User: The target is a bacterial HTH cro/C1-type domain-containing protein: MKIERDERRFDFHDIGLAIKRAREAAGMTQEQLAYIVDRAPRTIMYNENDGQHPSFNTFYQMVTMFDISVDQYFYPSKNKGSECRKRIDAMLNALDEKELKIVEATIQAMKAAKETEDA
The starting binder is a nanobody: QVQLQESGGGLVQPGGSLRLSCAASGFTVSSRGLSWVRQAPGEGREWVSTITSRGGNPYYADSVKGRFTIARDNVKNTLYLLMDSLKSDDTAVYYCARADPDNTPGYYWGQGTQVTVSS

Predicted starting complex, target first:
């Protein structure tokens, strides 16, 4: 009996390029990033340019340092929502706690109105 | 709304000291990696220092190590750069930076604060 295995491999090229762009925008050299994450500069070069996978801890350090969302790379279909939804998500990220409470109250009011209409 | 506002720059003699401040709003300074980046006239951006999120260690460019100190004040929600033993080569506009997840690989930047070290 053949045992089916998950043979998927993650393609690191796009997230590696995102790391490169974030590093360059901050004016940081590959040598400086390598120092921070305790790796050889050549290792950073391969991660950024050739899609070579870093160790998990190095990956965690780099994406959290540059605040790179991994969700968009692991679940690209999930992030294919409407343009309106994408604009709303971006607007929410810019709101403070008071503003978020207003948005929450508005959503709750909309839900309450919808439930009354369906009743 | 994510905003960063630098202050504390000025004119200082070589060997002098300054403390730069970066007041943050729209996020907590402890939740993100934060950086100081400087740009001298006619030069590209030069990474100065980073402090990583959540109990993170500070990191410094070799050119400032031992002279500059990066620190967070979670109560005031402010990032600092304490600069000692200033040299003419430290003359630049200093920017506080946080990665911008909505414009990856972009950054939120402050307006910058001018530091001038005159002989």
């Amino acid at each position: 009996m053949k045992i089916e295995r998950d043979e998927r491999r993650f393609d690191f090229h796009d997230i590696g390029l995102a790391i490169k762009r974030a590093r360059e925008a901050a004016g940081m050299t590959q040598e400086q990033l390598a120092y921070i994450v305790d790796r050889a500069p050549r290792t950073i070069m391969y991660n950024e340019n050739d899609g070579q996978h870093p160790s998990f801890n190095t990956f965690y350090q780099m994406v959290t340092m540059f605040d790179i969302s991994v969700d968009q790379y692991f679940y690209p279909s999930k992030n294919k929502g409407s343009e309106c939804r994408k604009r709303i998500d971006a607007m929410l990220n810019a709101l403070d706690e008071k503003e978020l409470k207003i948005v929450e109250a508005t959503i709750q009011a909309m839900k309450a109105a919808k439930e009354t209409e369906d009743a | 709304q994510v905003q960063l506002q630098e202050s504390g720059g000025g004119l200082v003699q070589p060997g002098g000291s300054l403390r730069l401040s970066c007041a943050a709003s729209g996020f907590t300074v402890s939740s993100r990696g934060l950086s100081w980046v400087r740009q001298a006239p006619g030069e590209g951006r030069e990474w100065v220092s980073t402090i990583t999120s959540r109990g993170g260690n500070p990191y410094y460019a070799d050119s400032v190590k031992g002279r500059f100190t990066i620190a967070r004040d979670n109560v005031k929600n402010t990032l600092y750069l304490l600069m000692d033993s200033l040299k003419s080569d430290d003359t630049a506009v200093y920017y506080c930076a946080r990665a911008d997840p909505d414009n990856t690989p972009g950054y939120y930047w402050g307006q910058g604060t001018q530091v001038t070290v005159s002989s």
How does it sit on the target?

Reply: It lies across several target helices and the loops between them. All structures and binding effects here are computed, so however plausible, they are not measurements. Numbering runs sequentially along each chain, not by an antibody scheme.

In the binder's framework, V37 rests against target A26, and R45 hydrogen-bonds to the backbone of target A25. Binder W47 pairs its backbone with target G27 and lies against M28, Q32 and I36. In CDR1, R32 forms a salt bridge with target D67, and in CDR2, Y59 meets target I36. CDR3 places A99 on target F66 and P105 on target R21 and A22, while its Y107 covers target A22, A25 and A26 and hydrogen-bonds to the A22 backbone.

User: The first trial makes T104Y, P105G and Y107F in the binder's CDR3. What happens?

Reply: Predicted binding is weaker. Originally, T104 grazes target I68, while P105 and Y107 hold the helix around target A22. The mutant cannot be placed reliably, so its contacts offer no explanation. The starting design remains the current lead.

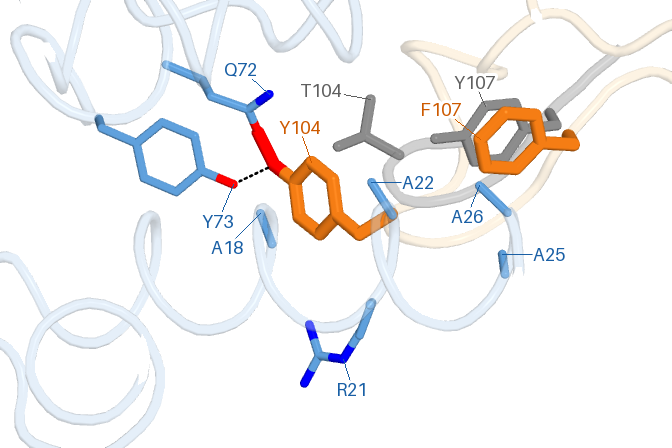
Y107F and T104Y near target A18, R21, A22, A25 and A26, with old side chains gray, new ones orange and target residues blue. Dashes in these pictures mark polar contacts in a single prediction; only those that persist from model to model count as bonds in the text.

User: What about D102F, also in CDR3?

Reply: Predicted binding is about the same. The aspartate skims target A90 and N93, and the phenylalanine only brushes N93, so the ring apparently finds little to cover. It is not kept.

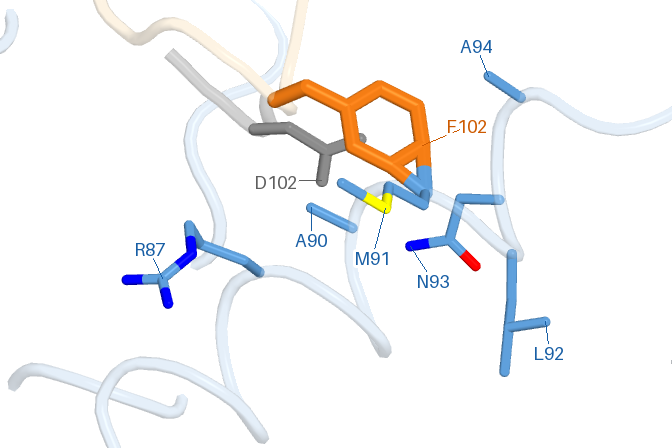
D102F near target A90, N93 and their neighbours.

User: And P101R, next door?

Reply: The modelled interface improves. Proline hardly reaches target D67, whereas arginine lies against target D67 and S69, making a salt bridge and a backbone hydrogen bond with D67. The charges match, but the benefit may come from the backbone, since replacing proline frees an amide to donate a hydrogen bond. P101R joins the current lead.

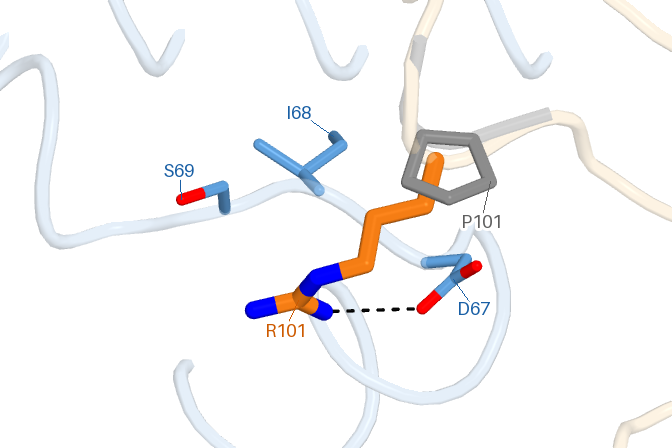
P101R beside target D67, I68 and S69.

User: How do Y59L, D102N and Y107F fare together?

Reply: They bring a large predicted loss. In CDR2, L59 keeps target I36 but trades Y35 for M65. N102 gives up a faint contact with target N93, and F107 stays on its helix without the hydrogen bond to target A22. Binder R32, A99 and T104 also lose packing. The blame cannot be divided, and all three mutations are dropped.

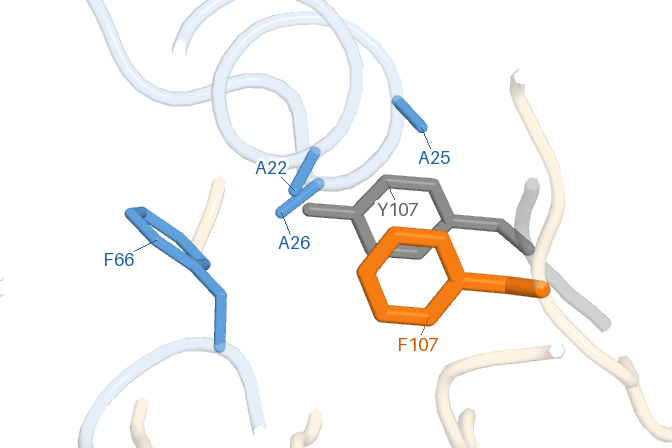
Y107F among target A22, A25, A26 and F66.

User: What comes of A99I, R101Y and P105E?

Reply: The modelled interface deteriorates sharply. The binder shifts, and I99 meets target A22 where alanine meets F66. Y101 rests on target I68 and S69 without arginine's bonds to D67, and E105 lets go of target R21 and A22. Together they seem to unseat CDR3, so the current lead stands.

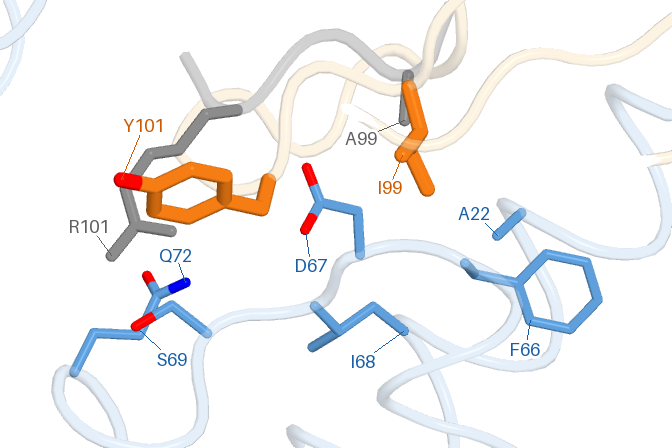
R101Y and A99I near target A22, F66, D67, I68 and S69, with the old binder overlaid on the new pose.

User: What does D102I do?

Reply: It leaves predicted binding essentially unchanged. Isoleucine settles against target A90 and N93, where aspartate only grazes N93, but binder Y59 loses target Y35. These changes may cancel or simply matter little, and the mutation is set aside.

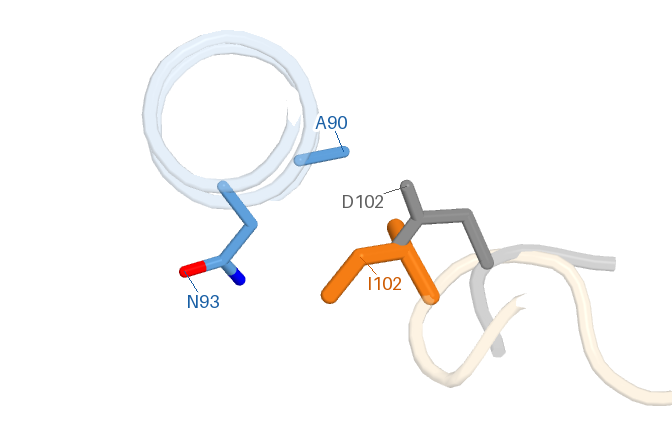
D102I beside target A90 and N93.

User: Suppose R32L, T52S and P105T are combined, one in each CDR.

Reply: The result is a predicted loss. L32 cannot form the salt bridge to target D67, and T105 keeps only a trace of proline's hold on target R21. S52 sits closer to target M65 than threonine does, but the binder moves, and its R45 loses the hydrogen bond to target A25. No single cause is isolated, and nothing is carried forward.

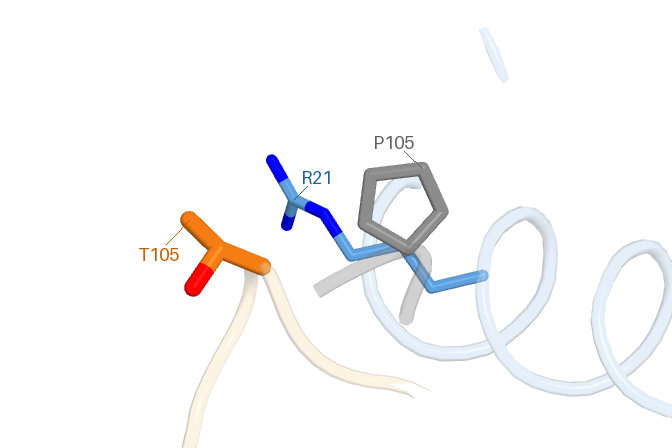
P105T near target R21, with the old binder overlaid on the new pose.

User: And R32H alone?

Reply: The modelled interface holds level. Histidine only skims target D67, while binder R54 gains contact with target Y60. The salt bridge from R32 therefore looks dispensable here, though the current lead retains it.

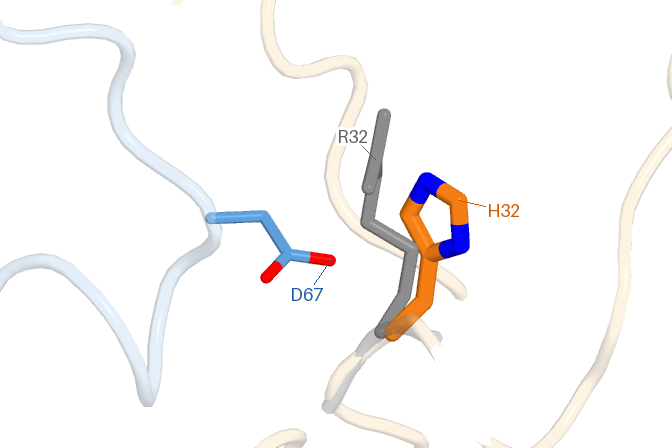
R32H near target D67, with the old binder overlaid on the new pose.

User: How about R101Y, P105G and Y107F?

Reply: Predicted binding weakens. Y101 hydrogen-bonds to target S69 but forfeits the bonds to D67. G105 merely brushes the helix that proline rests on, and F107 lacks the hydrogen bond to target A22. A new bond from binder T104 to target Q72 apparently cannot compensate, and the set is dropped.

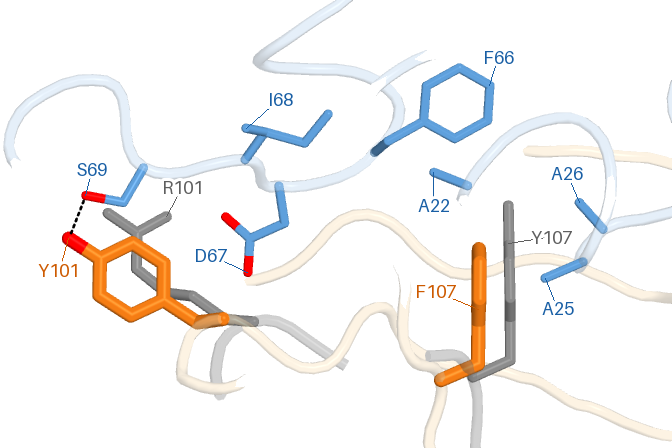
Y107F and R101Y near target A22, A25, A26, D67 and S69.

User: What does Y107F do by itself?

Reply: The modelled interface deteriorates. The ring still covers target A22, A25 and A26, but without the hydroxyl it cannot bond to the A22 backbone. Binder Y59, T104 and P105 lose contacts too. The hydroxyl probably anchors CDR3, and its absence may contribute to the earlier losses involving Y107F. Tyrosine stays.

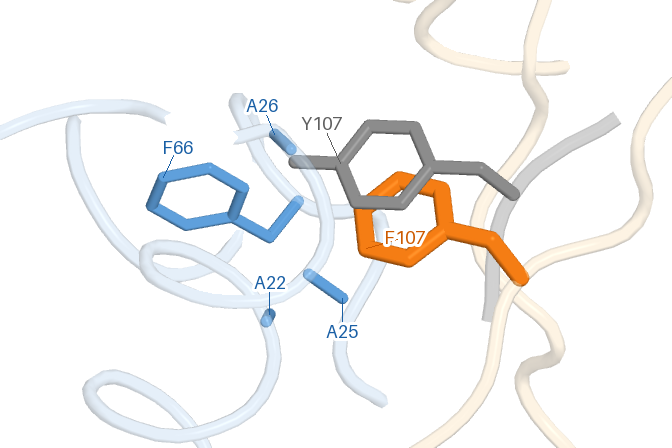
Y107F beside target A22, A25, A26 and F66.

User: What follows from D102E?

Reply: There is no appreciable predicted gain or loss. Instead of grazing target N93, the longer acid comes near the like charge of target D89, and binder R32, Y59 and A99 lose some packing. These contacts do not explain the level outcome. The current lead is unchanged.

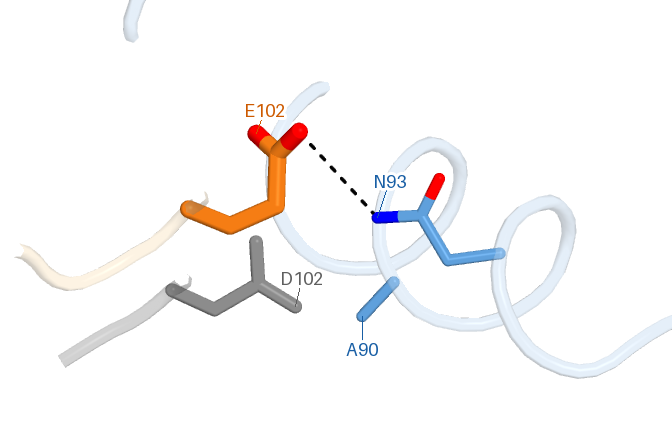
D102E near target A90 and N93.

User: And G33S, in CDR1?

Reply: Predicted binding is stronger. Glycine has no lasting contact with the target, whereas serine nestles against target M65. Its small side chain plausibly fills a gap beside that helix. The current lead now carries G33S and P101R.

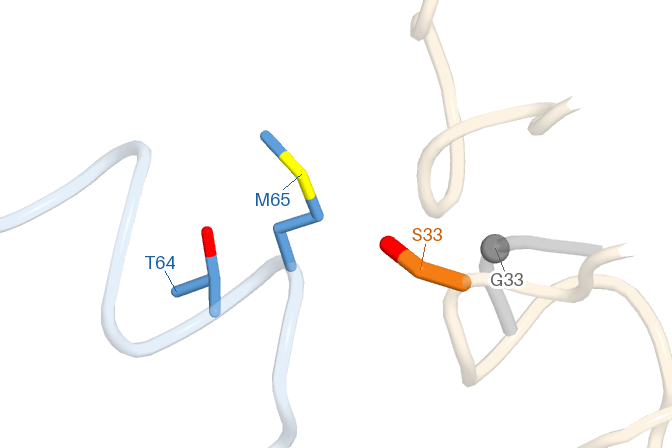
G33S beside target T64 and M65.

User: What happens with N57I, T104P and P105G?

Reply: Predicted binding hardly moves. CDR2 position 57 stays off the target either way. P104 exchanges threonine's contact with target I68 for glancing ones with A18, R21, Q72 and Y73, and G105 loosens the hold on target R21 and A22. A new backbone bond between binder W47 and target A26 may offset this. None is adopted.

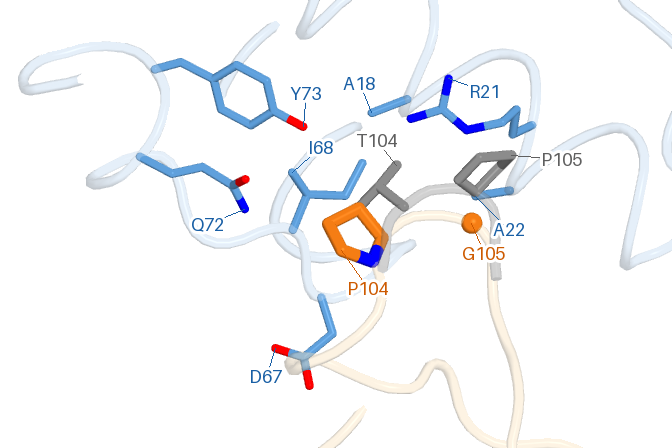
P105G and T104P near target A18, R21, A22, I68, Q72 and Y73.

User: And with D102Y, T104P and P105G?

Reply: This trial gives a predicted gain. Y102 lies against target S69 and N93, where aspartate only brushes A90. P104 keeps target I68 and adds A18, while G105 touches its helix lightly. The binder resettles, so its S33 hydrogen-bonds to the backbones of target T64 and M65, although its R98 loses a salt bridge to target D67.

Comparison with the previous trial points toward Y102, but that trial also contains N57I, and the tyrosine may depend on the reshaped loop. All three mutations enter the current lead.

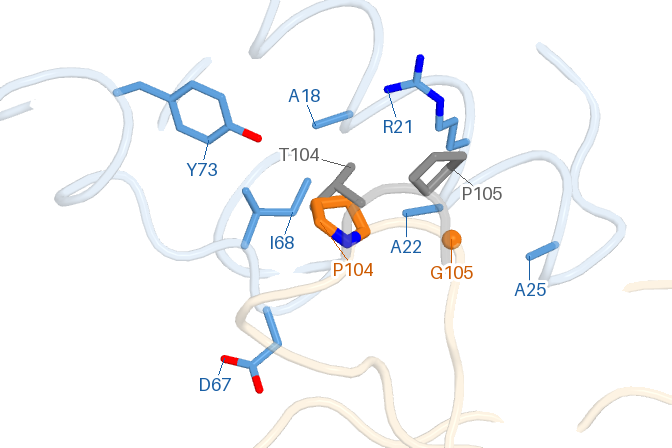
T104P and P105G near target A18, R21, A22, A25 and I68.

User: What is the effect of R101Q?

Reply: The modelled interface is about as good as before. Glutamine loses the salt bridge to target D67, but keeps the backbone pairing that arginine now has with target S69 and adds a backbone hydrogen bond to target Q72. That suggests the main chain matters more than the charge. R101 remains.

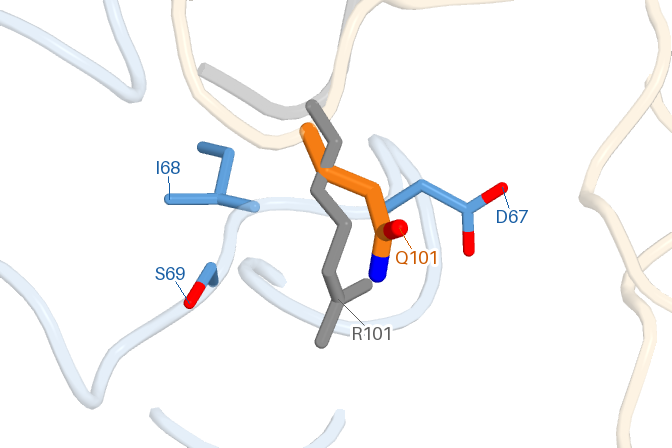
R101Q beside target D67, I68 and S69.

User: How do R98N, A99V and Y102S fare in CDR3?

Reply: Predicted binding is weaker. Position 98 stays marginal to target D67, and V99 sits more firmly on target F66, but S102 loses tyrosine's contacts with target S69 and N93. Binder R101 also parts from target S69, and binder R32 loses its salt bridge. Removing the ring may loosen the loop, though this trial cannot single it out. The current lead stands.

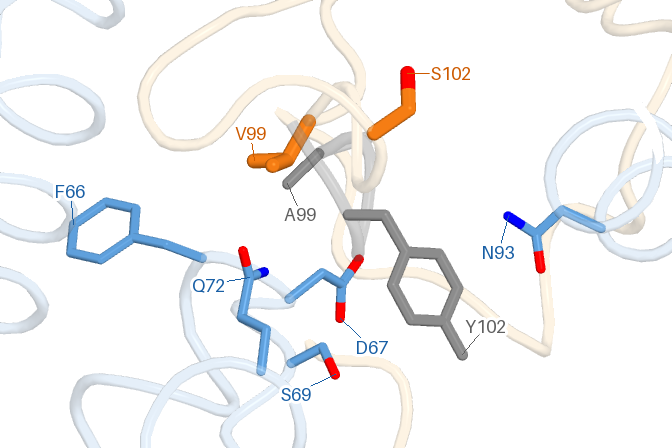
Y102S and A99V near target F66, D67, S69, Q72 and N93.

User: What about R101E?

Reply: Predicted binding is much the same. The salt bridges from binder R101 and R32 to target D67 both vanish, yet glutamate preserves the backbone pairing with target S69 and adds a backbone bond to target Q72. Tolerance of a reversed charge supports a mainly backbone role here. The mutation is not kept.

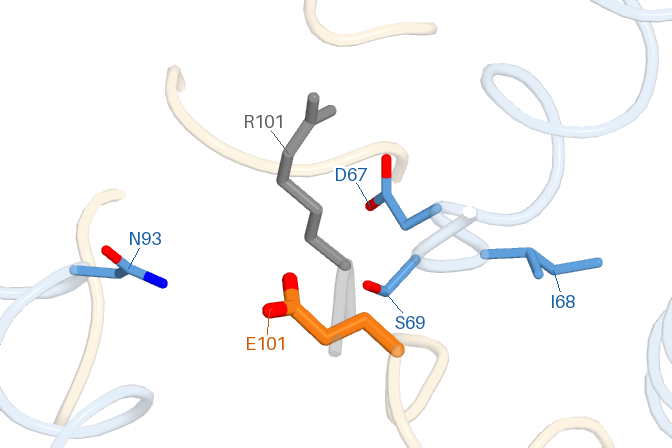
R101E near target D67, I68, S69 and N93.

User: And R54Y, in CDR2?

Reply: The modelled interface neither improves nor deteriorates noticeably. Arginine leans on target Y60, while tyrosine finds no stable partner, so that contact seems to contribute little. The current lead keeps R54.

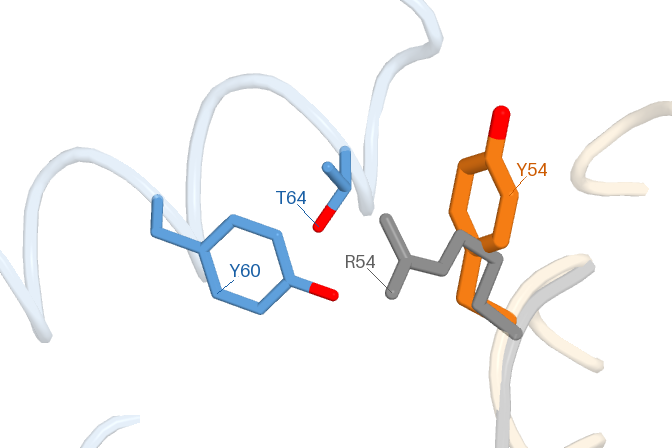
R54Y near target Y60 and T64, with the old binder overlaid on the new pose.

User: Which design comes out best overall?

Reply: The one carrying G33S, P101R, D102Y, T104P and P105G: QVQLQESGGGLVQPGGSLRLSCAASGFTVSSRSLSWVRQAPGEGREWVSTITSRGGNPYYADSVKGRFTIARDNVKNTLYLLMDSLKSDDTAVYYCARADRYNPGGYYWGQGTQVTVSS
Its predicted binding is far stronger than the starting design's, and its interface is modelled with confidence.

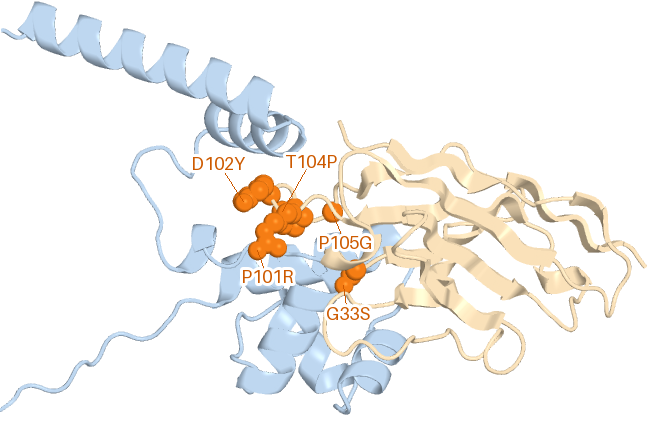
The whole final complex, with the target pale blue, the binder pale orange and side chains that differ from the start as orange spheres.

User: So what does this target want from a binder?

Reply: The predictions favor hydrogen bonds to the target's backbone, surrounded by close packing. The clearest case is tyrosine at binder position 107, whose ring covers the small side chains of target A22, A25 and A26 while its hydroxyl bonds to A22. Serine at binder position 33 fits against target T64 and M65. Position 101 appears to need a backbone free to bond with the target's D67 to S69 loop: arginine beats proline, and glutamine or glutamate serves about as well as arginine.

Binder Y102, P104 and G105 are favored as a set, whereas phenylalanine, isoleucine or glutamate alone at 102 brings no predicted gain. Framework V37, R45 and W47, with Y59 in CDR2, hold the target's A25 to I36 stretch, although none is tested alone. Binder R32 and R54 each tolerate the single replacement tried.

The predictions argue against removing the Y107 hydroxyl or leaving proline at 101. Less certainly, because the evidence comes from combined mutations, they also disfavor tyrosine at 101, larger residues at 99 and shrinking Y102 to serine.